Side-chain substitutions in a nanobody against a Bacillota nucleotidyl transferase domain protein

Target, a polymerase nucleotidyl transferase domain-containing protein from Bacillota: MINSEIIIKKLKEELEPLQYVHAMWLEGADAIGQADEYSDIDIYIDIEDEHEQEAIDKVENILSRVSEIDYKYVMNHGHPKLRQRIYHLKGSSEYLMIDFCWQLHSRDKEEYVYIKGNTIEAAKVIFDKSEIIRYKDYKEEDYKSFNIEALEECKYRYSQHCRVEKYIHRGMYLEAYAYYNRYVLEPLINVLRMIYTPAHAHYYLIHISQHLPKNEVEKLQFFAQVSSLKDIEDKIPQAKIWFSELVERLKELGME

Starting nanobody (VHH): QLQLVETGGGLVKPGGSLRLSCVVSGFTLKLYYMAWVRQAPGKELEWVSSIFGYGKKTYYEDSVKGRFTISTDNAKNTLYLQMSSLKPEDTAVYYCARLYRVGPKFSIDHWGQGTQVTVSS

The predicted pose of the binder on its target:
């Protein structure tokens, strides 16, 4: 059975000796010890810029010697210092997609720095020859002004529920559903994030079931589960009450 | 409903300047990682510059450093790219993009229709 441990071991053995590879690390479920049979793997290496094509070819050669690459997708997002490809290896779990990122060494390393002790965005360092993986202390003030602005935008959206209600009156479910998500559900998600994960308020629903207390997740799920215009109509007043409660909790936390 | 509208492109001589604007609607610009990307005819999409709302971090591709400046006006919900010392190589369609970033990687989740910049004598 080809699994993540076999893949990572092979990559480490062949990449670590290469002088142009400065570091290899993992993110996602593997980085926080929560990988299961449904997990993909997120793999990063830091490489010297002039060896870019060689490093890509090397990784693909290593993977192909573990097993046949039966799926490959080249991400063309145009970033000058990042390359990214998605792979699947024959004989591994159908969920075990390899999200591989080559980060060019000349990039601005301050573009991303991990927060010490953060379990939401964490690195599992496989090797680091050049202090590539860097950490900073959490500082509430780094996020407070951003989150205050985000809260004001959420309050604006809660003043605009008429935009949902008009599509309810018109009998237009698809439009009502889209506007419900934007004007009712998203602000609830955002303010919950400001309370529980203020450094990651932009995460929306990513792993939210693991990041929030179970009772909050269950209540949020209630508001996310809408199946009719009537259901949307009935849930809007209840959402307004909860939003007001959450805003008061933010005020008590000093978010004014 | 969610829209990004680029303006400010045009024809300019080498060494000239332009300011591109991207007015966003349907979301608060400050709350998202935003970028300018460009594509010249027959070439791949090229990331030009980005800005992170909190921390006010800016990033530039090497060939534009010192010549281009990315900025925001949050009151107008508008992203800017101030371009100076323009070169023929800067000729492209420029897109305003909203980025979604998890850890050290990102993806584009929305972009506009673009604005043409042509640098020619």
């Amino acid at each position: 059975m080809i699994n993540s441990e076999i893949i990572i071991k092979k990559l480490k053995e062949e990449l670590e000796p290469l002088q142009y590879v400065h570091a290899m690390w993992l993110e996602g479920a593997d980085a926080i010890g929560q990988a299961d049979e449904y997990s993909d793997i997120d793999i990063y290496i830091d490489i010297e810029d002039e060896h870019e094509q060689e490093a890509i070819d090397k990784v693909e050669n290593i993977l192909s010697r573990v097993s046949e690459i039966d799926y490959k997708y080249v991400m063309n997002h145009g970033h000058p210092k990042l390359r990214q490809r998605i792979y699947h290896l024959k004989g591994s779990s159908e969920y075990l997609m390899i999200d591989f990122c080559w980060q060019l060494h000349s990039r601005d390393k301050e573009e991303y720095v991990y927060i010490k002790g953060n379990t939401i965005e964490a690195a599992k360092v496989i090797f680091d020859k050049s202090e590539i993986i860097r950490y900073k202390d959490y500082k509430e003030e780094d996020y407070k002004s951003f989150n205050i602005e985000a809260l004001e935008e959420c309050k604006y959206r809660y003043s605009q529920h008429c935009r949902v209600e008009k599509y309810i009156h018109r009998g237009m479910y698809l439009e009502a559903y889209a506007y419900y998500n934007r004007y009712v559900l998203e602000p609830l998600i955002n303010v919950l994030r400001m309370i529980y994960t203020p450094a990651h308020a932009h995460y929306y629903l990513i792993h939210i079931s693991q990041h929030l207390p179970k009772n909050e997740v269950e209540k949020l799920q209630f508001f996310a589960q809408v199946s009719s215009l009537k259901d949307i109509e009935d849930k809007i007043p209840q959402a307004k009450i909860w939003f007001s409660e959450l805003v008061e909790r933010l005020k008590e936390l000093g978010m004014e | 409903q969610l829209q990004l509208v680029e303006t400010g492109g045009g024809l300019v001589k080498p060494g000239g300047s332009l300011r591109l604007s991207c007015v966003v609607s349907g979301f608060t610009l400050k709350l998202y990682y935003m970028a300018w990307v460009r594509q010249a005819p027959g070439k791949e999409l090229e990331w030009v510059s980005s800005i992170f709302g909190y921390g006010k971090k800016t990033y530039y591709e090497d060939s534009v450093k010192g010549r281009f400046t990315i900025s925001t006006d949050n009151a107008k919900n508008t992203l800017y790219l101030q371009m100076s010392s323009l070169k023929p190589e800067d000729t492209a369609v420029y897109y305003c993009a909203r980025l979604y970033r998890v850890g050290p990687k990102f993806s584009i989740d929305h972009w506009g229709q673009g604005t043409q910049v042509t640098v020619s004598s």

Residues were numbered sequentially along each chain, not by an antibody scheme. Structures and binding effects alike were computed, not measured.

The site spanned target strands, loops and helices. The binder's CDR3 reached a strand surface carrying target D42, Y44 and D99, while framework W47 lay against the target's G78–P80 loop. CDR1 and part of CDR2 met a helical patch around target F146, E149, A150 and E153. Each variant was made from the parent sequence, meaning the best design at that point.

1. L31→R/F52→L. In CDR1, L31 rested against target F146 and A150, while F52 in CDR2 had no consistent partner. The variant, set against the parent sequence, was a weaker predicted binder and was dropped. It could not be placed reliably on the target, so its contacts were unknown. A long, charged arginine may have suited the nonpolar patch less well than leucine, although an effect of F52→L could not be excluded.

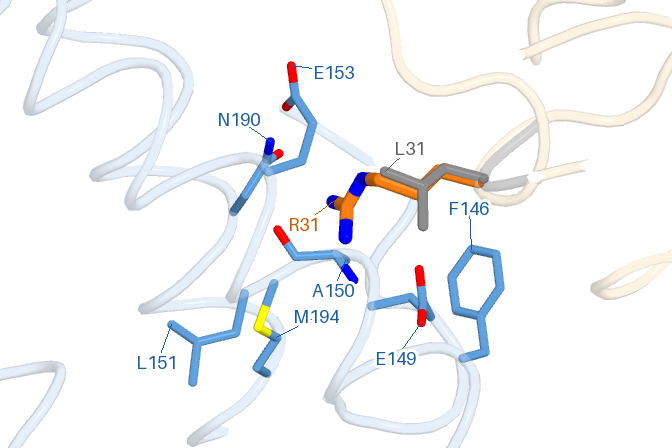
L31→R, overlaid on the parent's pose near target F146, E149, A150 and E153, with the old side chain gray, the new one orange and target residues blue. The close-ups each come from a single predicted structure, whose polar contacts are dashed; the text follows the consensus of the predictions, so the two can differ.

2. Y54→T/K105→H. Y54 in CDR2 lay against target Y143 and F146. K105 in CDR3 formed salt bridges with target D42 and D99 and ran alongside target Y44. Predicted binding with these substitutions worsened sharply, and the parent sequence was kept. No dependable bound structure emerged. Histidine is shorter than lysine and mostly neutral, so it probably could not sustain the salt bridges, and threonine also removed an aromatic surface.

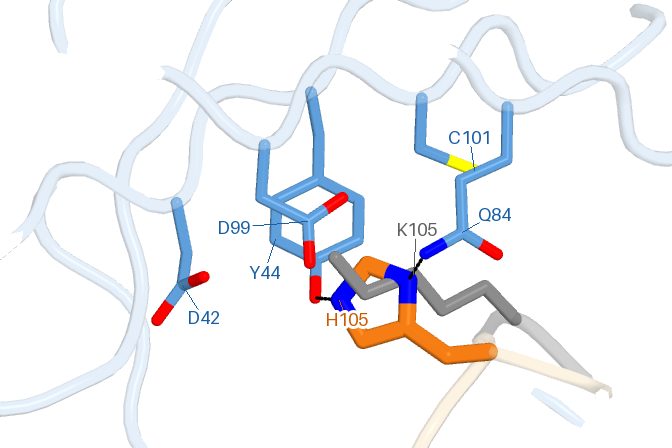
K105→H among target D42, Y44, Q84, D99 and C101.

3. G26→T/F106→N. The backbone of G26 in CDR1 hydrogen-bonded to target R182, and F106 in CDR3 nestled against target H77, H79 and L82. The variant behaved in the model as a severely compromised binder and was discarded. Its position on the target was uncertain. A small, polar asparagine would plausibly cover the histidine and leucine surface poorly, while threonine may have restricted the backbone at position 26. The two effects could not be separated.

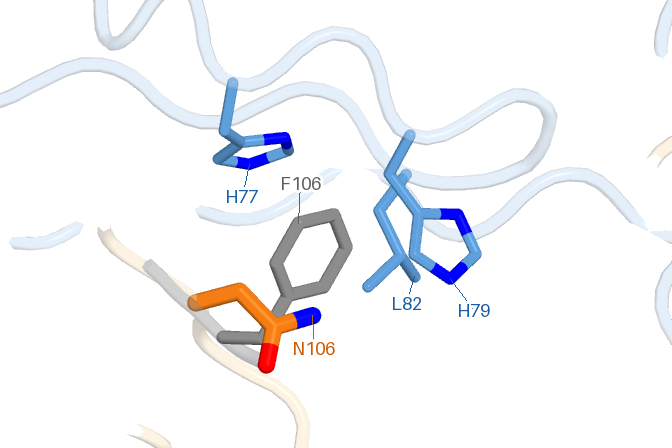
F106→N beside target H77, H79 and L82.

4. K30→Y/F106→L. K30 in CDR1 leaned on target E149, and binder F106 contacted target H77, H79 and L82. Compared with the parent sequence, the variant was predicted to be a roughly equivalent binder, and it was not adopted. Y30 spread over target F146, E149 and A150, whereas L106 kept only target H79. The backbone of binder R101 gained a hydrogen bond to target H202, and binder Y59 lost its packing against target E111. Gains may have offset losses, or a smaller hydrophobic residue may have sufficed at position 106.

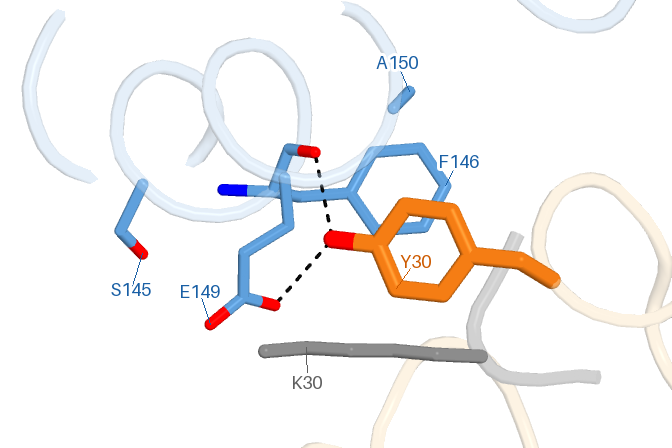
K30→Y beside target S145, F146, E149 and A150.

5. G26→E/K105→Q. Binder G26 met target R182 through its backbone, and binder K105 paired with target D42 and D99. Computed binding worsened greatly, so the parent sequence stood. The new contacts could not be assigned. Glutamine can form hydrogen bonds but has no charge to balance neighbouring aspartates, which was a likely cause. Losing glycine at position 26 may also have contributed, as in variant 3.

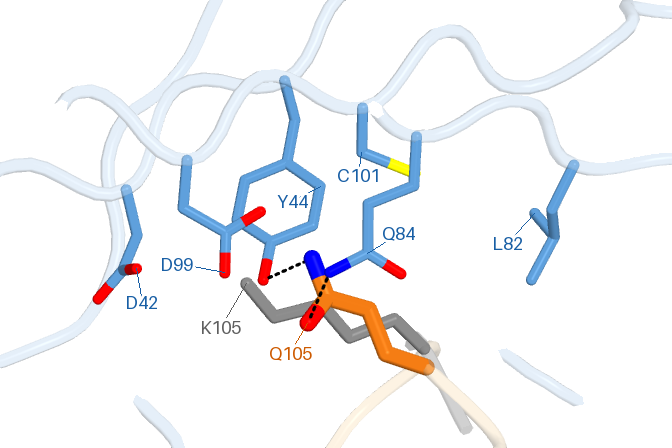
K105→Q with target D42, Y44, Q84 and D99.

6. Y54→R/G103→L. Binder Y54 touched target Y143 and F146, and the backbone of G103 in CDR3 hydrogen-bonded to target E121. This variant was modelled as a badly compromised binder and was set aside. It settled into no trustworthy pose. Leucine may have crowded the place where the CDR3 backbone approached the target, and arginine may have been a poor replacement for a ring on the aromatic patch.

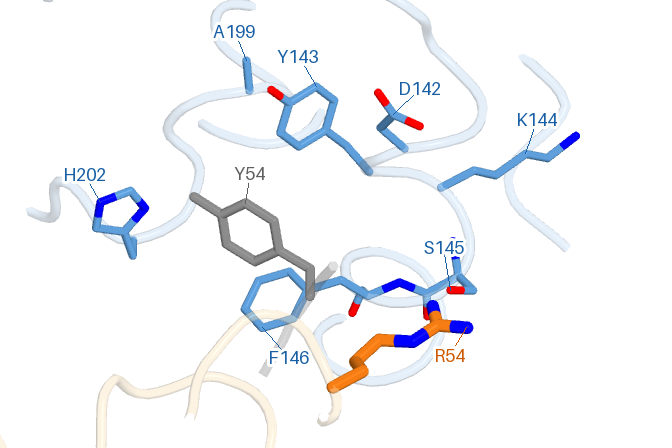
Y54→R, superimposed on the parent's pose, near target Y143, S145, F146 and H202.

7. Y100→K/P104→L. Within CDR3, Y100 contacted target I206, and P104 sat against target E27, Y44 and Y112. The variant was expected to bind about as well as the parent sequence, which was retained. K100 still reached target I206, presumably through its hydrocarbon stem. L104 lay against target Y44, Y112 and Y114 and made a backbone hydrogen bond to Y44, while the backbone of binder G103 gained one to target Y203. Neither the tyrosine ring nor the proline seemed essential, but the contacts did not explain why the added bonds brought no benefit.

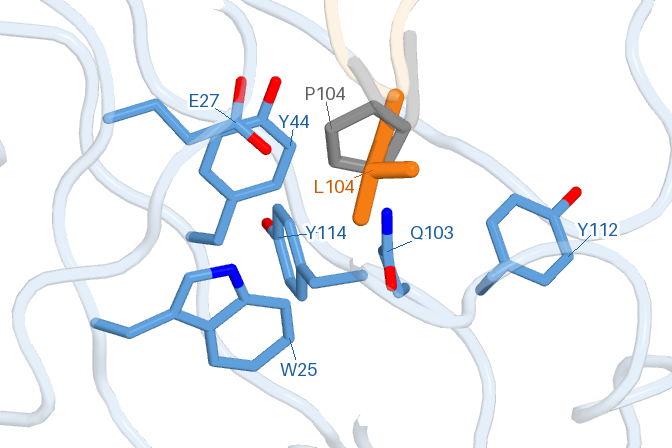
P104→L among target E27, Y44, Y112 and Y114.

8. Y59→K/K105→Y. Y59 in CDR2 touched target D108 and E111 and hydrogen-bonded to the E111 backbone. Binder K105 bridged target D42 and D99. Predicted binding fell steeply, and neither substitution was carried forward. The bound arrangement was unresolved. A bulky, neutral tyrosine probably fitted the aspartate pair poorly, and a lysine placed near other acidic residues at position 59 evidently did not rescue the variant.

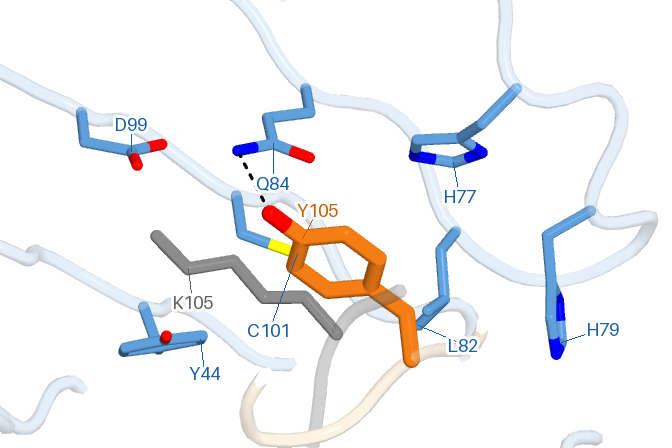
K105→Y near target Y44, H79, L82, Q84 and D99.

9. K30→S/F52→S. Binder K30 contacted target E149, and binder F52 had no lasting contact. The variant behaved in the prediction much like the parent sequence and did not replace it. S30 only grazed target F146, E149 and A150, and S52 found no partner. Binder T28 shifted from target E153 to A150, and binder L31 lost target F146. New hydrogen bonds joined binder N74 to target E149 and the binder R101 backbone to target H202. Neither large side chain appeared necessary in this parent, perhaps because nearby contacts could adjust.

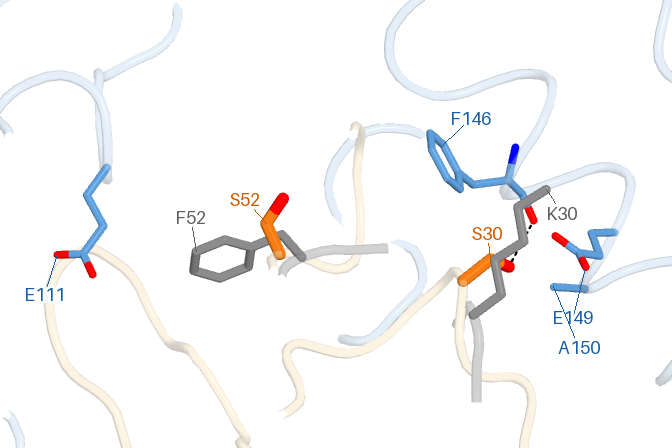
K30→S/F52→S with target E111, F146, E149 and A150.

10. Y100→D/K105→H. Binder Y100 rested on target I206, and binder K105 engaged target D42, Y44 and D99. Set against the parent sequence, the variant was a far weaker predicted binder and was rejected. No reliable contacts could be read. Histidine at position 105 had now accompanied a large loss with two different partners, which pointed to the missing lysine. Aspartate may have added a penalty by bringing negative charge to a nonpolar contact in an acidic site.

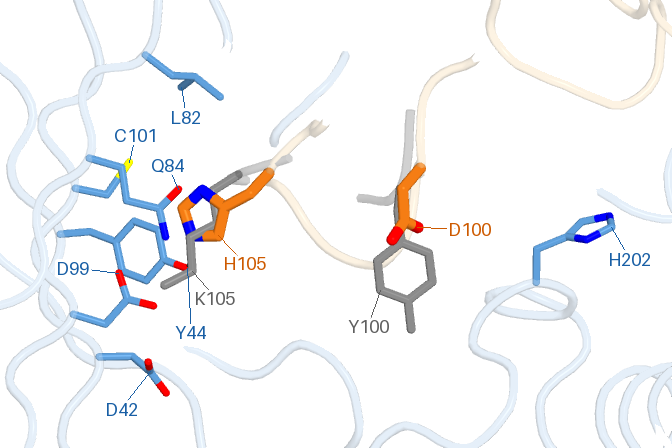
Y100→D/K105→H with target D42, Y44, D99 and H202.

11. Y54→R/V102→I. Binder Y54 lay on target Y143 and F146, while V102 in CDR3 only brushed target Y44, E121, Y203 and I206. Modelled binding worsened, leaving the parent sequence unchanged. The complex was too uncertain to inspect. Arginine, the more drastic change and one shared with variant 6, was the likelier cause. The milder loss here suggested that G103→L had done additional harm in that variant, or that isoleucine partly compensated in this one.

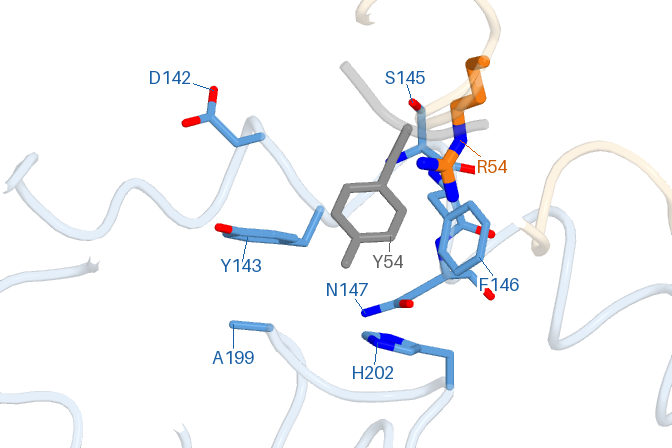
Y54→R, laid over the parent's pose, beside target D142, Y143, F146 and N147.

12. F27→R/K105→R. F27 in CDR1 made only glancing contact with target R182, and binder K105 was salt-bridged to target D42 and D99. The variant was computed to be a heavily compromised binder and was not kept. It had no well-defined placement. Since arginine preserved the charge at position 105, the site may also have required lysine's slim shape and compact charged tip. Alternatively, R27 may have repelled target R182 or disturbed the fold of CDR1.

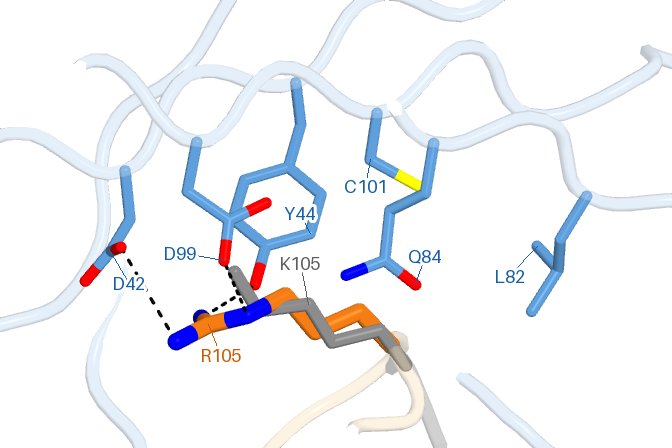
K105→R among target D42, Y44, L82, Q84 and D99.

13. Y54→L/P104→G. Binder Y54 contacted target Y143 and F146, and binder P104 contacted target E27, Y44 and Y112. The variant, set against the parent sequence, was a stronger predicted binder and became the new parent. L54 lay against target F146 and E149, and the G104 backbone hydrogen-bonded to target Y44 and Q103. Binder K105 gained a hydrogen bond to the backbone of target D99, while binder Y59 moved its packing from target E111 to P80. Glycine has the backbone NH and flexibility that proline lacks, and may have let CDR3 seat more closely. Leucine kept position 54 hydrophobic, unlike threonine or arginine. Neither substitution was tested alone.

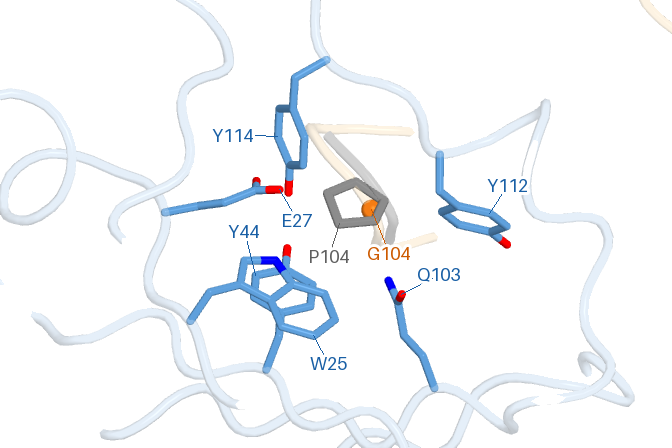
P104→G near target E27, Y44, Q103 and Y112.

14. G53→P/V102→I. G53 in CDR2 skimmed target F146, and binder V102 lightly touched target Y44, E121, Y203 and I206. Predicted binding with this pair improved, and both substitutions were carried forward. P53 pressed against target F146, and I102 against target Y203 and I206. In CDR2, F52 exchanged a contact with target F146 for one with target E111, K56 hydrogen-bonded to target S145, and K57 formed a salt bridge with target D108. Slightly larger nonpolar residues probably filled loose spaces, and proline may have steadied CDR2. The credit could not be divided, but the presence of V102→I here further implicated Y54→R in variant 11.

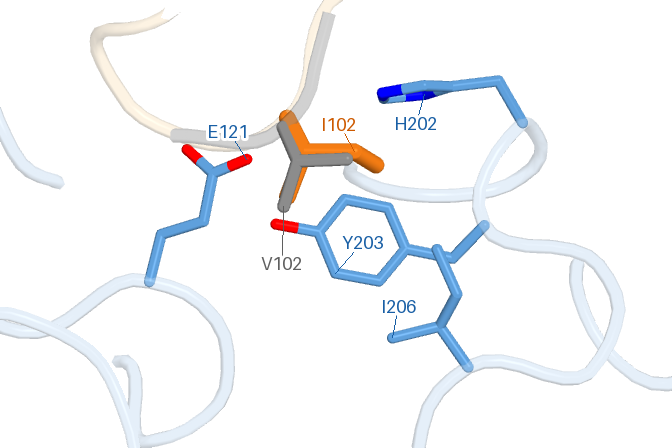
V102→I beside target E121, H202, Y203 and I206.

The best design overall was variant 14, carrying G53→P/Y54→L/V102→I/P104→G: QLQLVETGGGLVKPGGSLRLSCVVSGFTLKLYYMAWVRQAPGKELEWVSSIFPLGKKTYYEDSVKGRFTISTDNAKNTLYLQMSSLKPEDTAVYYCARLYRIGGKFSIDHWGQGTQVTVSS

Its predicted binding was far better than that of the starting nanobody, although the modelled interface was only moderately confident.

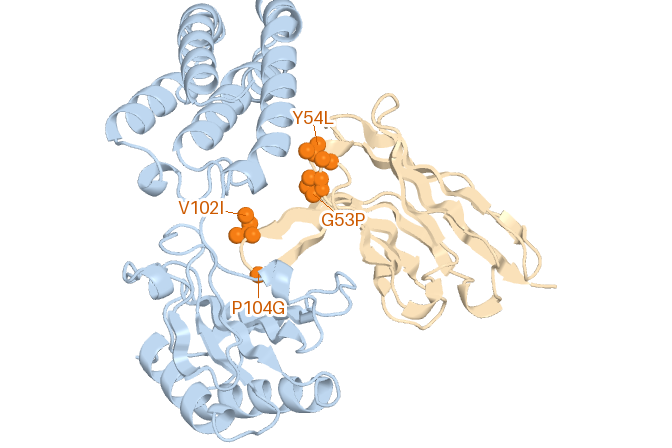
The whole final complex, with the target pale blue, the binder pale orange and the side chains that differ from the start as orange spheres.

Taken together, the predictions favored a binder with lysine at position 105 facing target D42 and D99. Every variant that replaced it fared far worse, though each carried a second substitution. Around that lysine, the favored CDR3 had glycines at 103 and 104 for backbone hydrogen bonds, isoleucine at 102 against target Y203 and I206, and a hydrophobic residue at 106 against target H79. The patch around target F146 was best served by nonpolar binder residues L31, P53 and L54. Binder K30 and K57 paired with nearby acids, while binder G26 and W47 kept their backbone bonds to target R182 and G78. Binder positions 30, 52 and 100 tolerated some change. On the evidence of paired substitutions, the predictions argued against arginine at 31 or 54, a small polar residue at 106, larger residues at 26 or 103 and, above all, replacing K105, even with arginine.